The target was a DUF19 domain-containing protein from Araneoidea spiders, possibly a single domain of it: MSQSTPQTQLVTMTKDELIEIVNCIAQSKNQKMCDRFKACDMMMPEQVRMAQVKCEQTITPNQKGQCNENERLYPSNEVISQIFDCITGNTIKLNAEENKKMVEFETCVRSLYVGNCKLPVLAKQ

The starting design was a 64-residue minibinder: LTEEERALALLAEQIKKDDDPFELFMFVKEKAKDLSAESFKRVMLEAVPMMKPHHDEYRRRAAQ

Predicted starting complex, target first:
């Protein structure tokens, strides 16, 4: 039996850091931010992207996923956390190329956070 | 110059033209494709203070 322990860490950021970033984007009321977040999402390896699609369909099947005055991309931090756990539970160990793509994704969303929210906690360490 | 030092130098010049952190991320990704994942992370983190004045101005305008 291989790894079954829930992950609390991506490649370069914690689960909590990712939730903070995604939550800021999700409640931004700024469609440009959500479009850029979707561009960041496309940088993830296909294995992770496919897991994300399945997990979002399972956990938020009726959510529209917009970032306007009437909708959030994700409804709560709890939903974001559940999707994270679902994705990590539905992916196998990433190879070196996949890890590089994950770092690109993580850096991409940090750039959105710096530009629209606040400095990432890791930037001060 | 190391690849990291070269990437930071390119970024410092690019910030004068475009200070949007997302556009700067895309610029480094295109111009420094050979950076390792760790080096790329380090370059972008070290560049954050260079972007802070523009970020603070953007936040002020968005809050109005």
């Amino acid at each position: 039996m291989s790894q079954s322990t829930p992950q609390t860490q991506l490649v370069t950021m914690t689960k909590d850091e990712l939730i903070e970033i995604v939550n800021c984007i999700a409640q931004s009321k700024n469609q440009k931010m959500c479009d850029r977040f979707k561009a960041c999402d496309m940088m993830m390896p296909e294995q992770v992207r496919m897991a994300q699609v399945k997990c979002e369909q399972t956990i938020t099947p009726n959510q529209k996923g917009q970032c306007n005055e009437n909708e959030r991309l994700y409804p709560s931090n709890e939903v974001i956390s559940q999707i994270f756990d679902c994705i990590t539970g539905n992916t196998i160990k990433l190879n070196a190329e996949e890890n590089k793509k994950m770092v690109e994704f993580e850096t991409c969303v940090r750039s959105l956070y710096v530009g629209n929210c606040k400095l990432p906690v890791l930037a001060k360490q | 110059l190391t690849e990291e030092e070269r990437a930071l130098a390119l970024l410092a010049e690019q910030i004068k033209k475009d200070d949007d952190p997302f556009e700067l991320f895309m610029f480094v990704k295109e111009k420094a494709k050979d950076l390792s994942a760790e080096s790329f992370k380090r370059v972008m983190l070290e560049a954050v203070p260079m972007m802070k004045p523009h970020h603070d101005e953007y936040r002020r305008r968005a809050a109005q």

The site was a largely helical surface. The binder's second helix laid P21, F22 and F25 against a mostly nonpolar target patch that included M43, C108, L112 and V114, while binder D20 and E23 formed salt bridges with target R36. The third helix ran along target K100, V103, E104 and T107 and reached T12 in a loop. All structures and changes in binding described here were computed from modelled interfaces, not measured.

## Variant 1: P21R and E23Q

In the binder's second helix, P21 had rested on target S111, V114 and G115, and E23 had paired with target R36. Replacing both sharply reduced predicted binding, and no reliable pose emerged. Losing proline's rigidity or making the binder more positive near R36 could each have contributed.

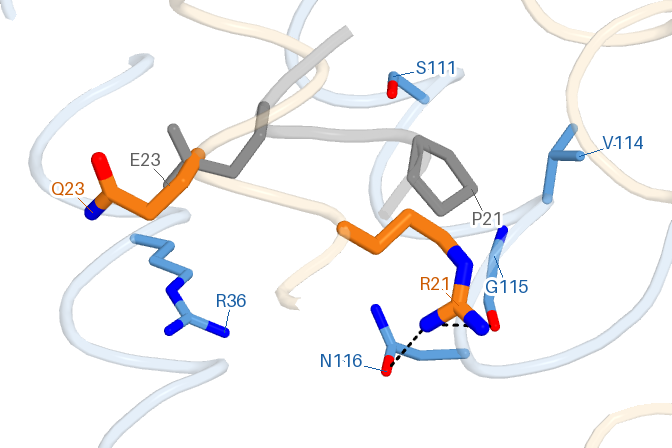
P21R and E23Q are shown with old side chains in gray, new ones in orange, and target R36, S111, V114, G115 and N116 in blue. These views use one predicted model apiece and draw its polar contacts as dashes; the text follows the consensus of the predictions, so the two can differ.

## Variant 2: F22A

The ring of binder F22 had lain against target R36, C108 and L112. With alanine there, the design was far less likely to bind, by the model. It could not be placed with confidence, probably because a methyl group left this hydrophobic patch unfilled.

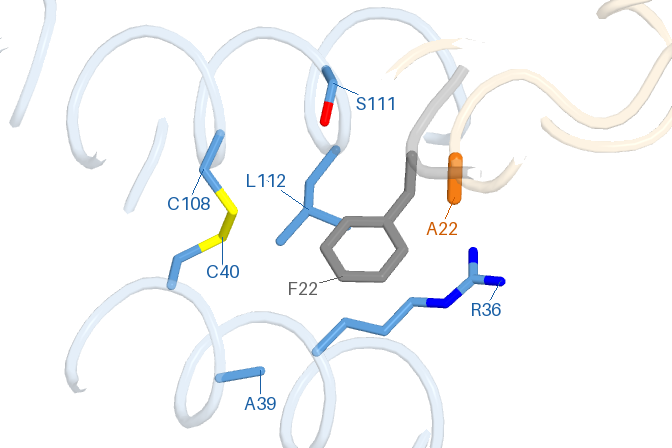
F22A is laid onto the earlier pose, among target R36, C40, C108 and L112.

## Variant 3: F22M

The same phenylalanine, seated on target R36, C108 and L112, became methionine. Predicted binding improved greatly, and F22M was carried forward.

Methionine kept those partners, but the binder shifted. Its F40 gained target K100 and V103, and its K41 also reached V103. Binder E23 lost its salt bridge, while K29 and A37 left target M43 and K100, respectively. Taken with alanine, this suggested that the patch needed nonpolar bulk, and that a flexible chain let the helices settle better than a rigid ring did.

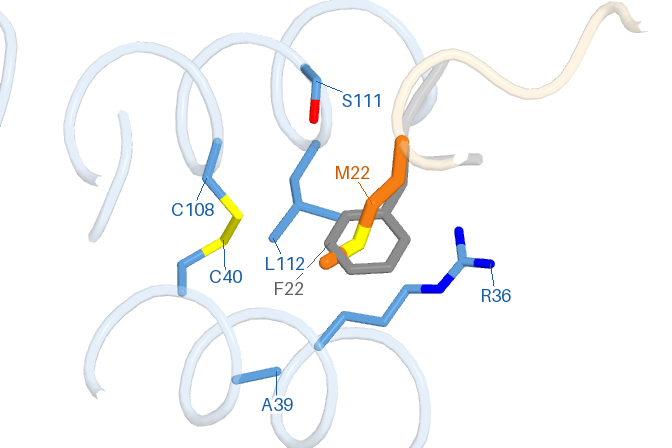
F22M is shown among target R36, C40, C108 and L112.

## Variant 4: A37T and H55F

In the binder's third helix, A37 had touched target A96, and H55 had no consistent partner. The variant was superior by the score and became the best design so far, carrying both substitutions alongside F22M.

T37 hydrogen-bonded to the backbone of target A96 and leaned on K100, while F55 covered target V114 and G115. Binder V48, K52 and R59 also engaged V114, although P21 left target S111. A hydroxyl suits exposed backbone and a phenyl ring suits a nonpolar surface, so either substitution could have helped.

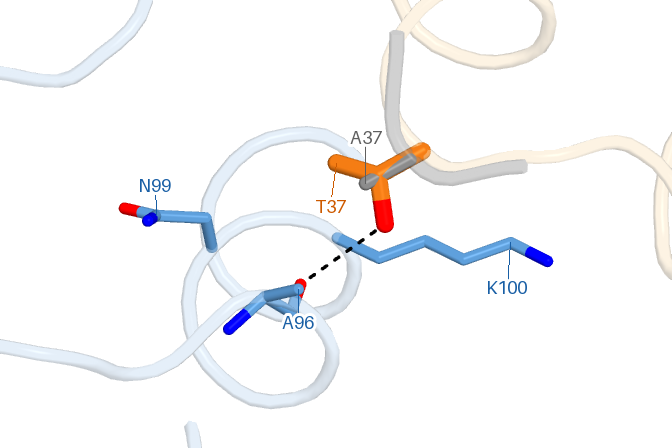
A37T is shown beside target A96, N99 and K100.

## Variant 5: M44L

Binder M44 had sat against target V103 and T107, in the middle of the third helix's contact face. Leucine was computed to be highly unfavorable and gave no dependable pose. Both side chains are hydrophobic, so leucine's shorter, branched shape was the likely problem.

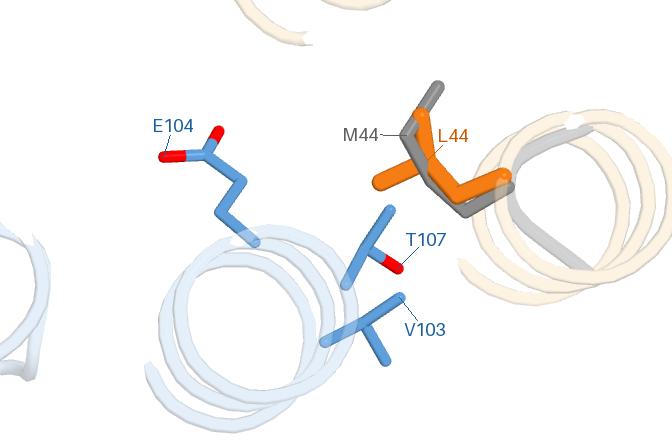
M44L is shown against target V103, E104 and T107.

## Variant 6: D20E

From a binder loop, D20 had formed a salt bridge with target R36. The glutamate variant was expected to be a much weaker binder. The bridge survived, and only the distant contact between binder V48 and target V114 disappeared. The contacts explained little of the drop, though the extra methylene may have strained the pairing.

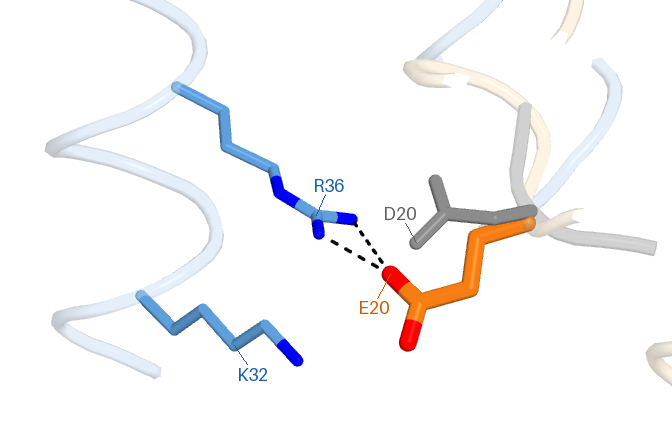
D20E is shown near target K32 and R36.

## Variant 7: K33N and K41F

Binder K33 had made a backbone hydrogen bond with target K100, and K41 had lain along target V11, T12 and V103. Together the substitutions greatly reduced predicted binding, leaving the pose uncertain. A bulky ring may not have fitted where lysine's slender chain had, but K33N could also have been responsible.

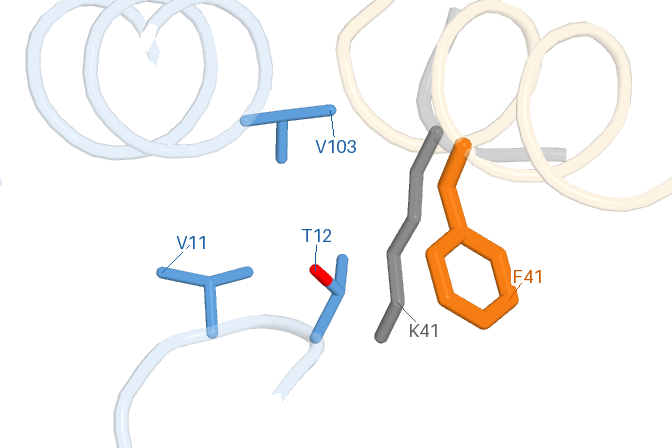
K41F is laid onto the earlier pose, beside target V11, T12 and V103.

## Variant 8: M51L and F55H

Binder M51 had only grazed target S111, and F55, here returned to histidine, had covered target V114 and G115. By the score, this pair was far inferior.

L51 settled on S111, and H55 touched V114 and hydrogen-bonded to its backbone. However, binder V48 lost V114, and R59 lost its hydrogen bonds to the target backbone. This was consistent with phenylalanine organizing that end of the interface, although its effect was not isolated.

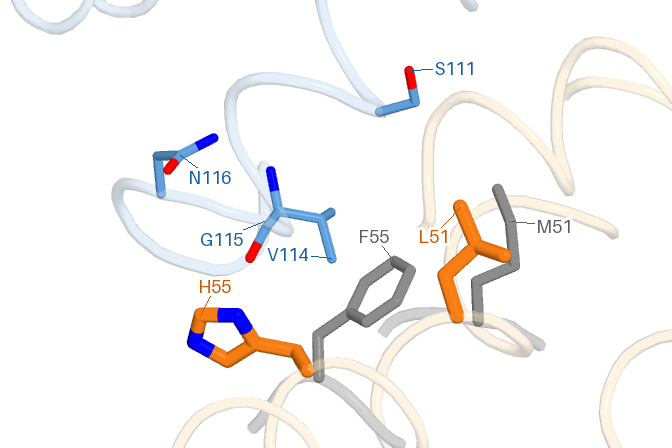
M51L and F55H are shown with target S111, V114, G115 and N116.

## Variant 9: F25I and K41Q

Binder F25 had spanned target M43, E104, T107 and C108, while K41 had met target V11, T12 and V103. The model rated the variant much less likely to bind and found no convincing pose. Isoleucine probably could not cover the ring's broad footprint, and glutamine may have offered less nonpolar surface than lysine.

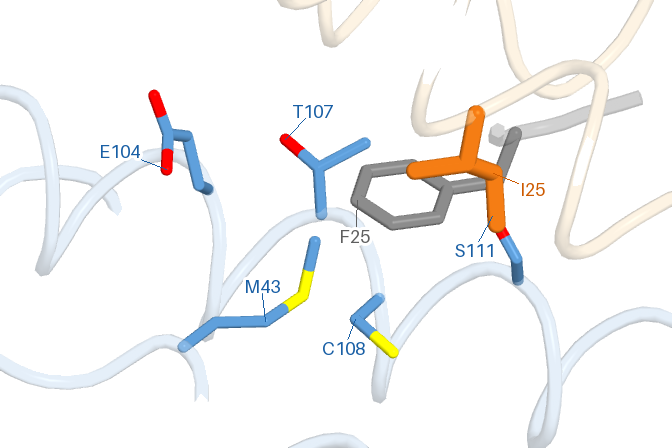
F25I is shown among target M43, E104, T107 and C108.

## Variant 10: D34E

D34, in a binder loop, had made only marginal contact with target K100. Lengthening it to glutamate was computed to be strongly unfavorable. E34 remained just as peripheral, binder P21 regained target S111, and R59 lost its hydrogen bond to target G115. These small differences did not account for so large a loss.

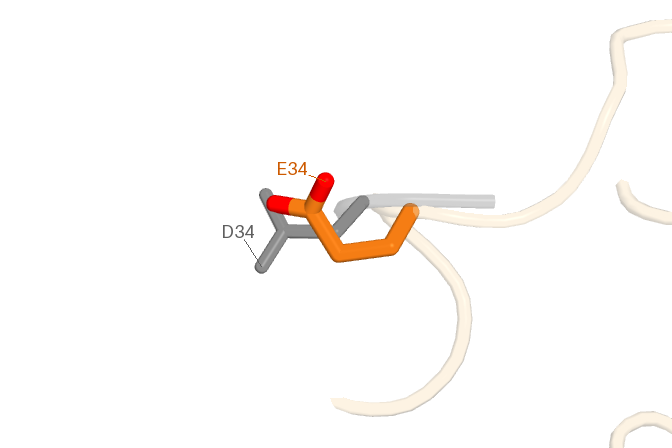
D34E is shown with no target residue close enough to be drawn.

## Variant 11: L45N and F55L

Binder L45 had rested on target T12, and F55 on target V114 and G115. Predicted binding was much reduced with the two replaced. N45 only brushed target T12 and R110, and L55 scarcely reached the ring's former partners, although binder R59 gained packing against G115. Thinner nonpolar contact at either position was a plausible cause.

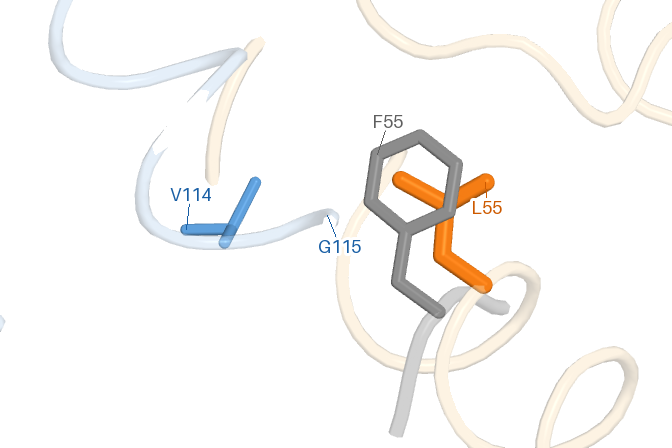
F55L is shown beside target V114 and G115.

## Variant 12: K33R and V48T

Binder K33 had shared a backbone hydrogen bond with target K100, and V48 had touched target R110 and V114. A far weaker binder was expected from this combination. R33 preserved the hydrogen bond and binder P21 regained target S111, but T48 held only R110. Threonine is close to valine in shape, so its polarity may have been costly, though K33R could not be excluded.

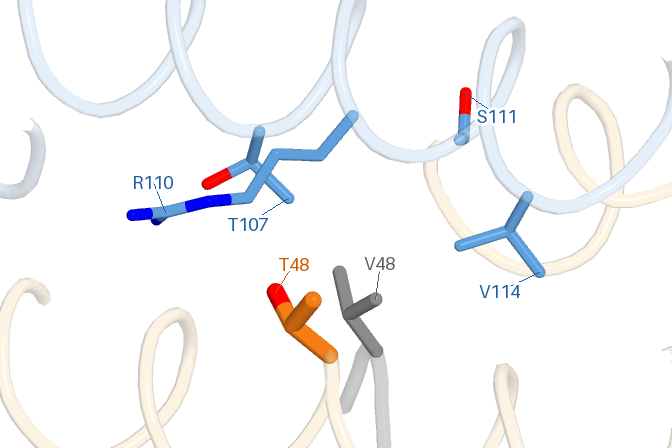
V48T is shown with target T107, R110, S111 and V114.

## Variant 13: M51H and R59I

Binder M51 had lain at the edge of target S111, and R59 had hydrogen-bonded to the backbone of target V114 and G115. The variant was markedly inferior by the score, with no trustworthy pose. Isoleucine's side chain cannot donate hydrogen bonds, which offered one explanation, and histidine may also have fitted poorly.

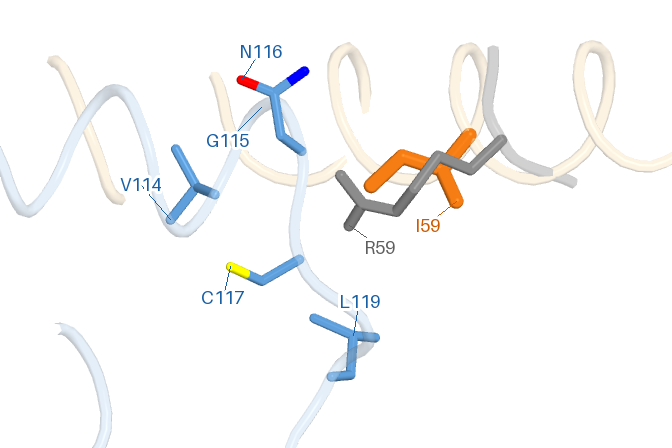
R59I is laid onto the earlier pose, near target V114, G115, N116 and L119.

## Variant 14: D20Y and L45F

Binder D20 had paired with target R36, and L45 had contacted target T12. Aromatic rings at both positions made binding far less likely, by the model, and the pose was unresolved. Tyrosine removed the charge needed for the salt bridge, while phenylalanine may have crowded the target loop.

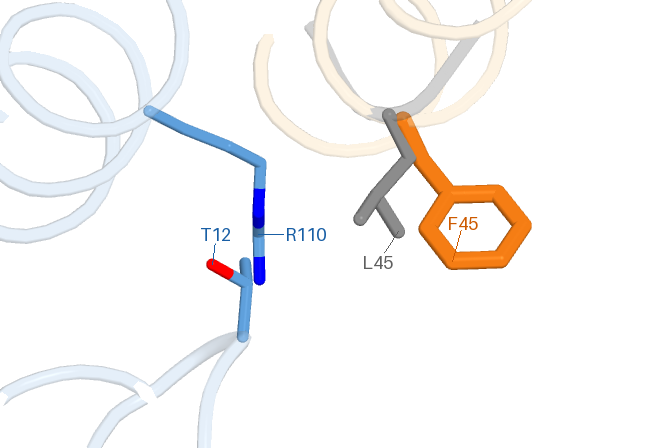
L45F is laid onto the earlier pose, near target T12 and R110.

## Variant 15: K29R and D56Y

Binder K29 had lain against target E104 and formed a salt bridge with it, while D56 had skimmed target L119. Predicted binding was essentially unchanged, and neither substitution was kept.

R29 preserved the E104 interactions, and Y56 reached target V114. Binder P21 gained target S111 and V114, and E23 again bridged to target R36. In exchange, binder F55 left target G115 and R59 lost its hydrogen bonds, so gains and losses may have cancelled.

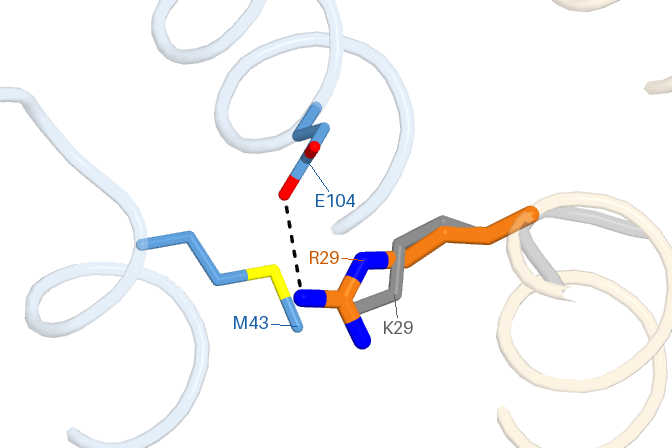
K29R is shown beside target M43 and E104.

## Variant 16: D20H

Histidine replaced binder D20, the salt-bridge partner of target R36. This substitution alone severely reduced predicted binding, and no reliable placement was found. With glutamate also unfavorable, and tyrosine unfavorable in a pair, the position seemed to need both aspartate's charge and its short reach.

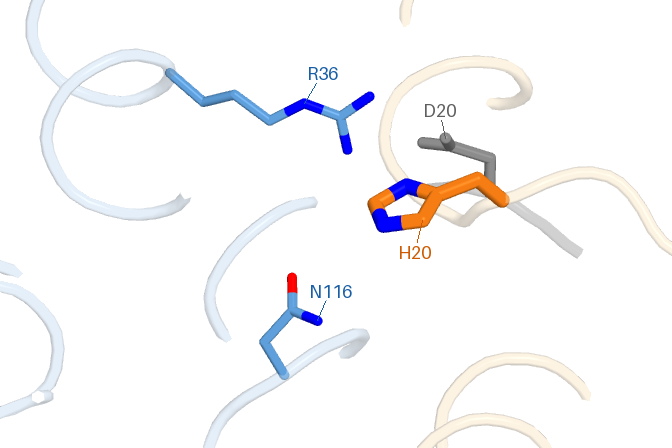
D20H is laid onto the earlier pose, near target R36 and N116.

## Variant 17: F40Y and V48Q

Binder F40 had pressed against target K100, V103 and E104, and V48 against target R110 and V114. The computed effect was very unfavorable, and the complex had no well-defined arrangement. Both substitutions put polar groups on the contact face, where they may have shed water without finding hydrogen-bond partners.

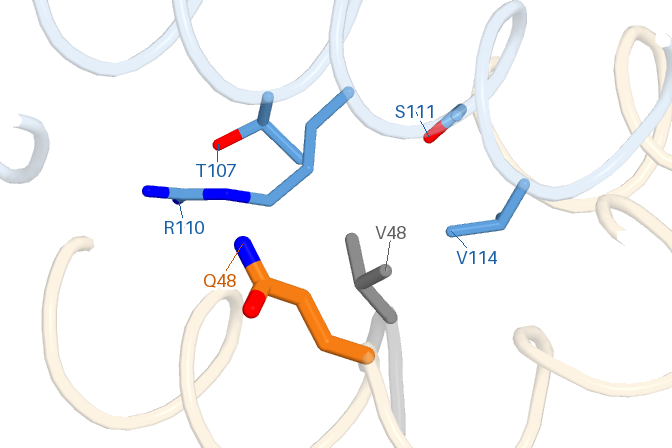
V48Q is laid onto the earlier pose, among target T107, R110, S111 and V114.

## Variant 18: V28I and P53K

Neither V28 in the binder's second helix nor P53 in its third had made lasting contact with the target. The variant was expected to be a stronger binder, and both substitutions were kept.

The new residues also lacked steady partners, but binder M51 now rested on target S111, while V48 left target V114. The benefit was probably indirect: removing proline may have regularized the helix, or isoleucine may have filled the binder's core better.

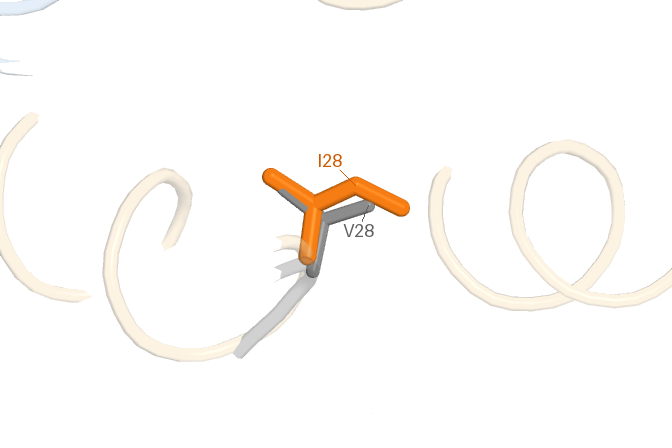
V28I is shown with no target residue near enough to be drawn.

## The final design and what the predictions favor

The best design overall carried F22M, V28I, A37T, P53K and H55F: LTEEERALALLAEQIKKDDDPMELFMFIKEKAKDLSTESFKRVMLEAVPMMKKHFDEYRRRAAQ

It was far superior to the start by the score, and its interface was predicted with confidence.

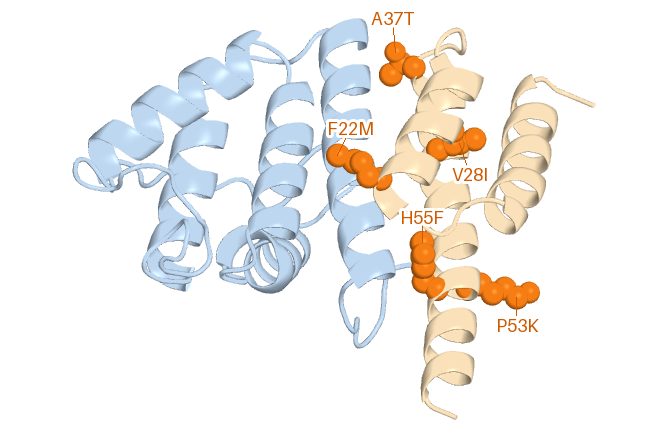
The final complex is shown with the target in pale blue, the binder in pale orange and the side chains that differ from the start as orange spheres.

The predictions favored a closely fitted nonpolar center. The clearest evidence supported flexible methionines at binder position 22, against target R36, C40, C108 and L112, and at position 44, against target V103 and T107. Paired substitutions gave less direct support for phenylalanine at binder positions 25, 40 and 55, aliphatic side chains at 45 and 48, and lysine's long chain at 41.

Around that center, the model preferred a short acid, binder D20, facing target R36. The best design also placed a positive charge at position 29 opposite target E104, T37 by the backbone of target A96, and R59 by the backbone of target V114 and G115. Away from the interface, binder I28 and K53 were favorable together.

The predictions argued against stripping bulk from binder position 22, branching at 44, replacing D20, or adding polar groups to the nonpolar face. They also gave no reason to trust a substitution for being conservative, since D20E, D34E and M44L each greatly reduced predicted binding.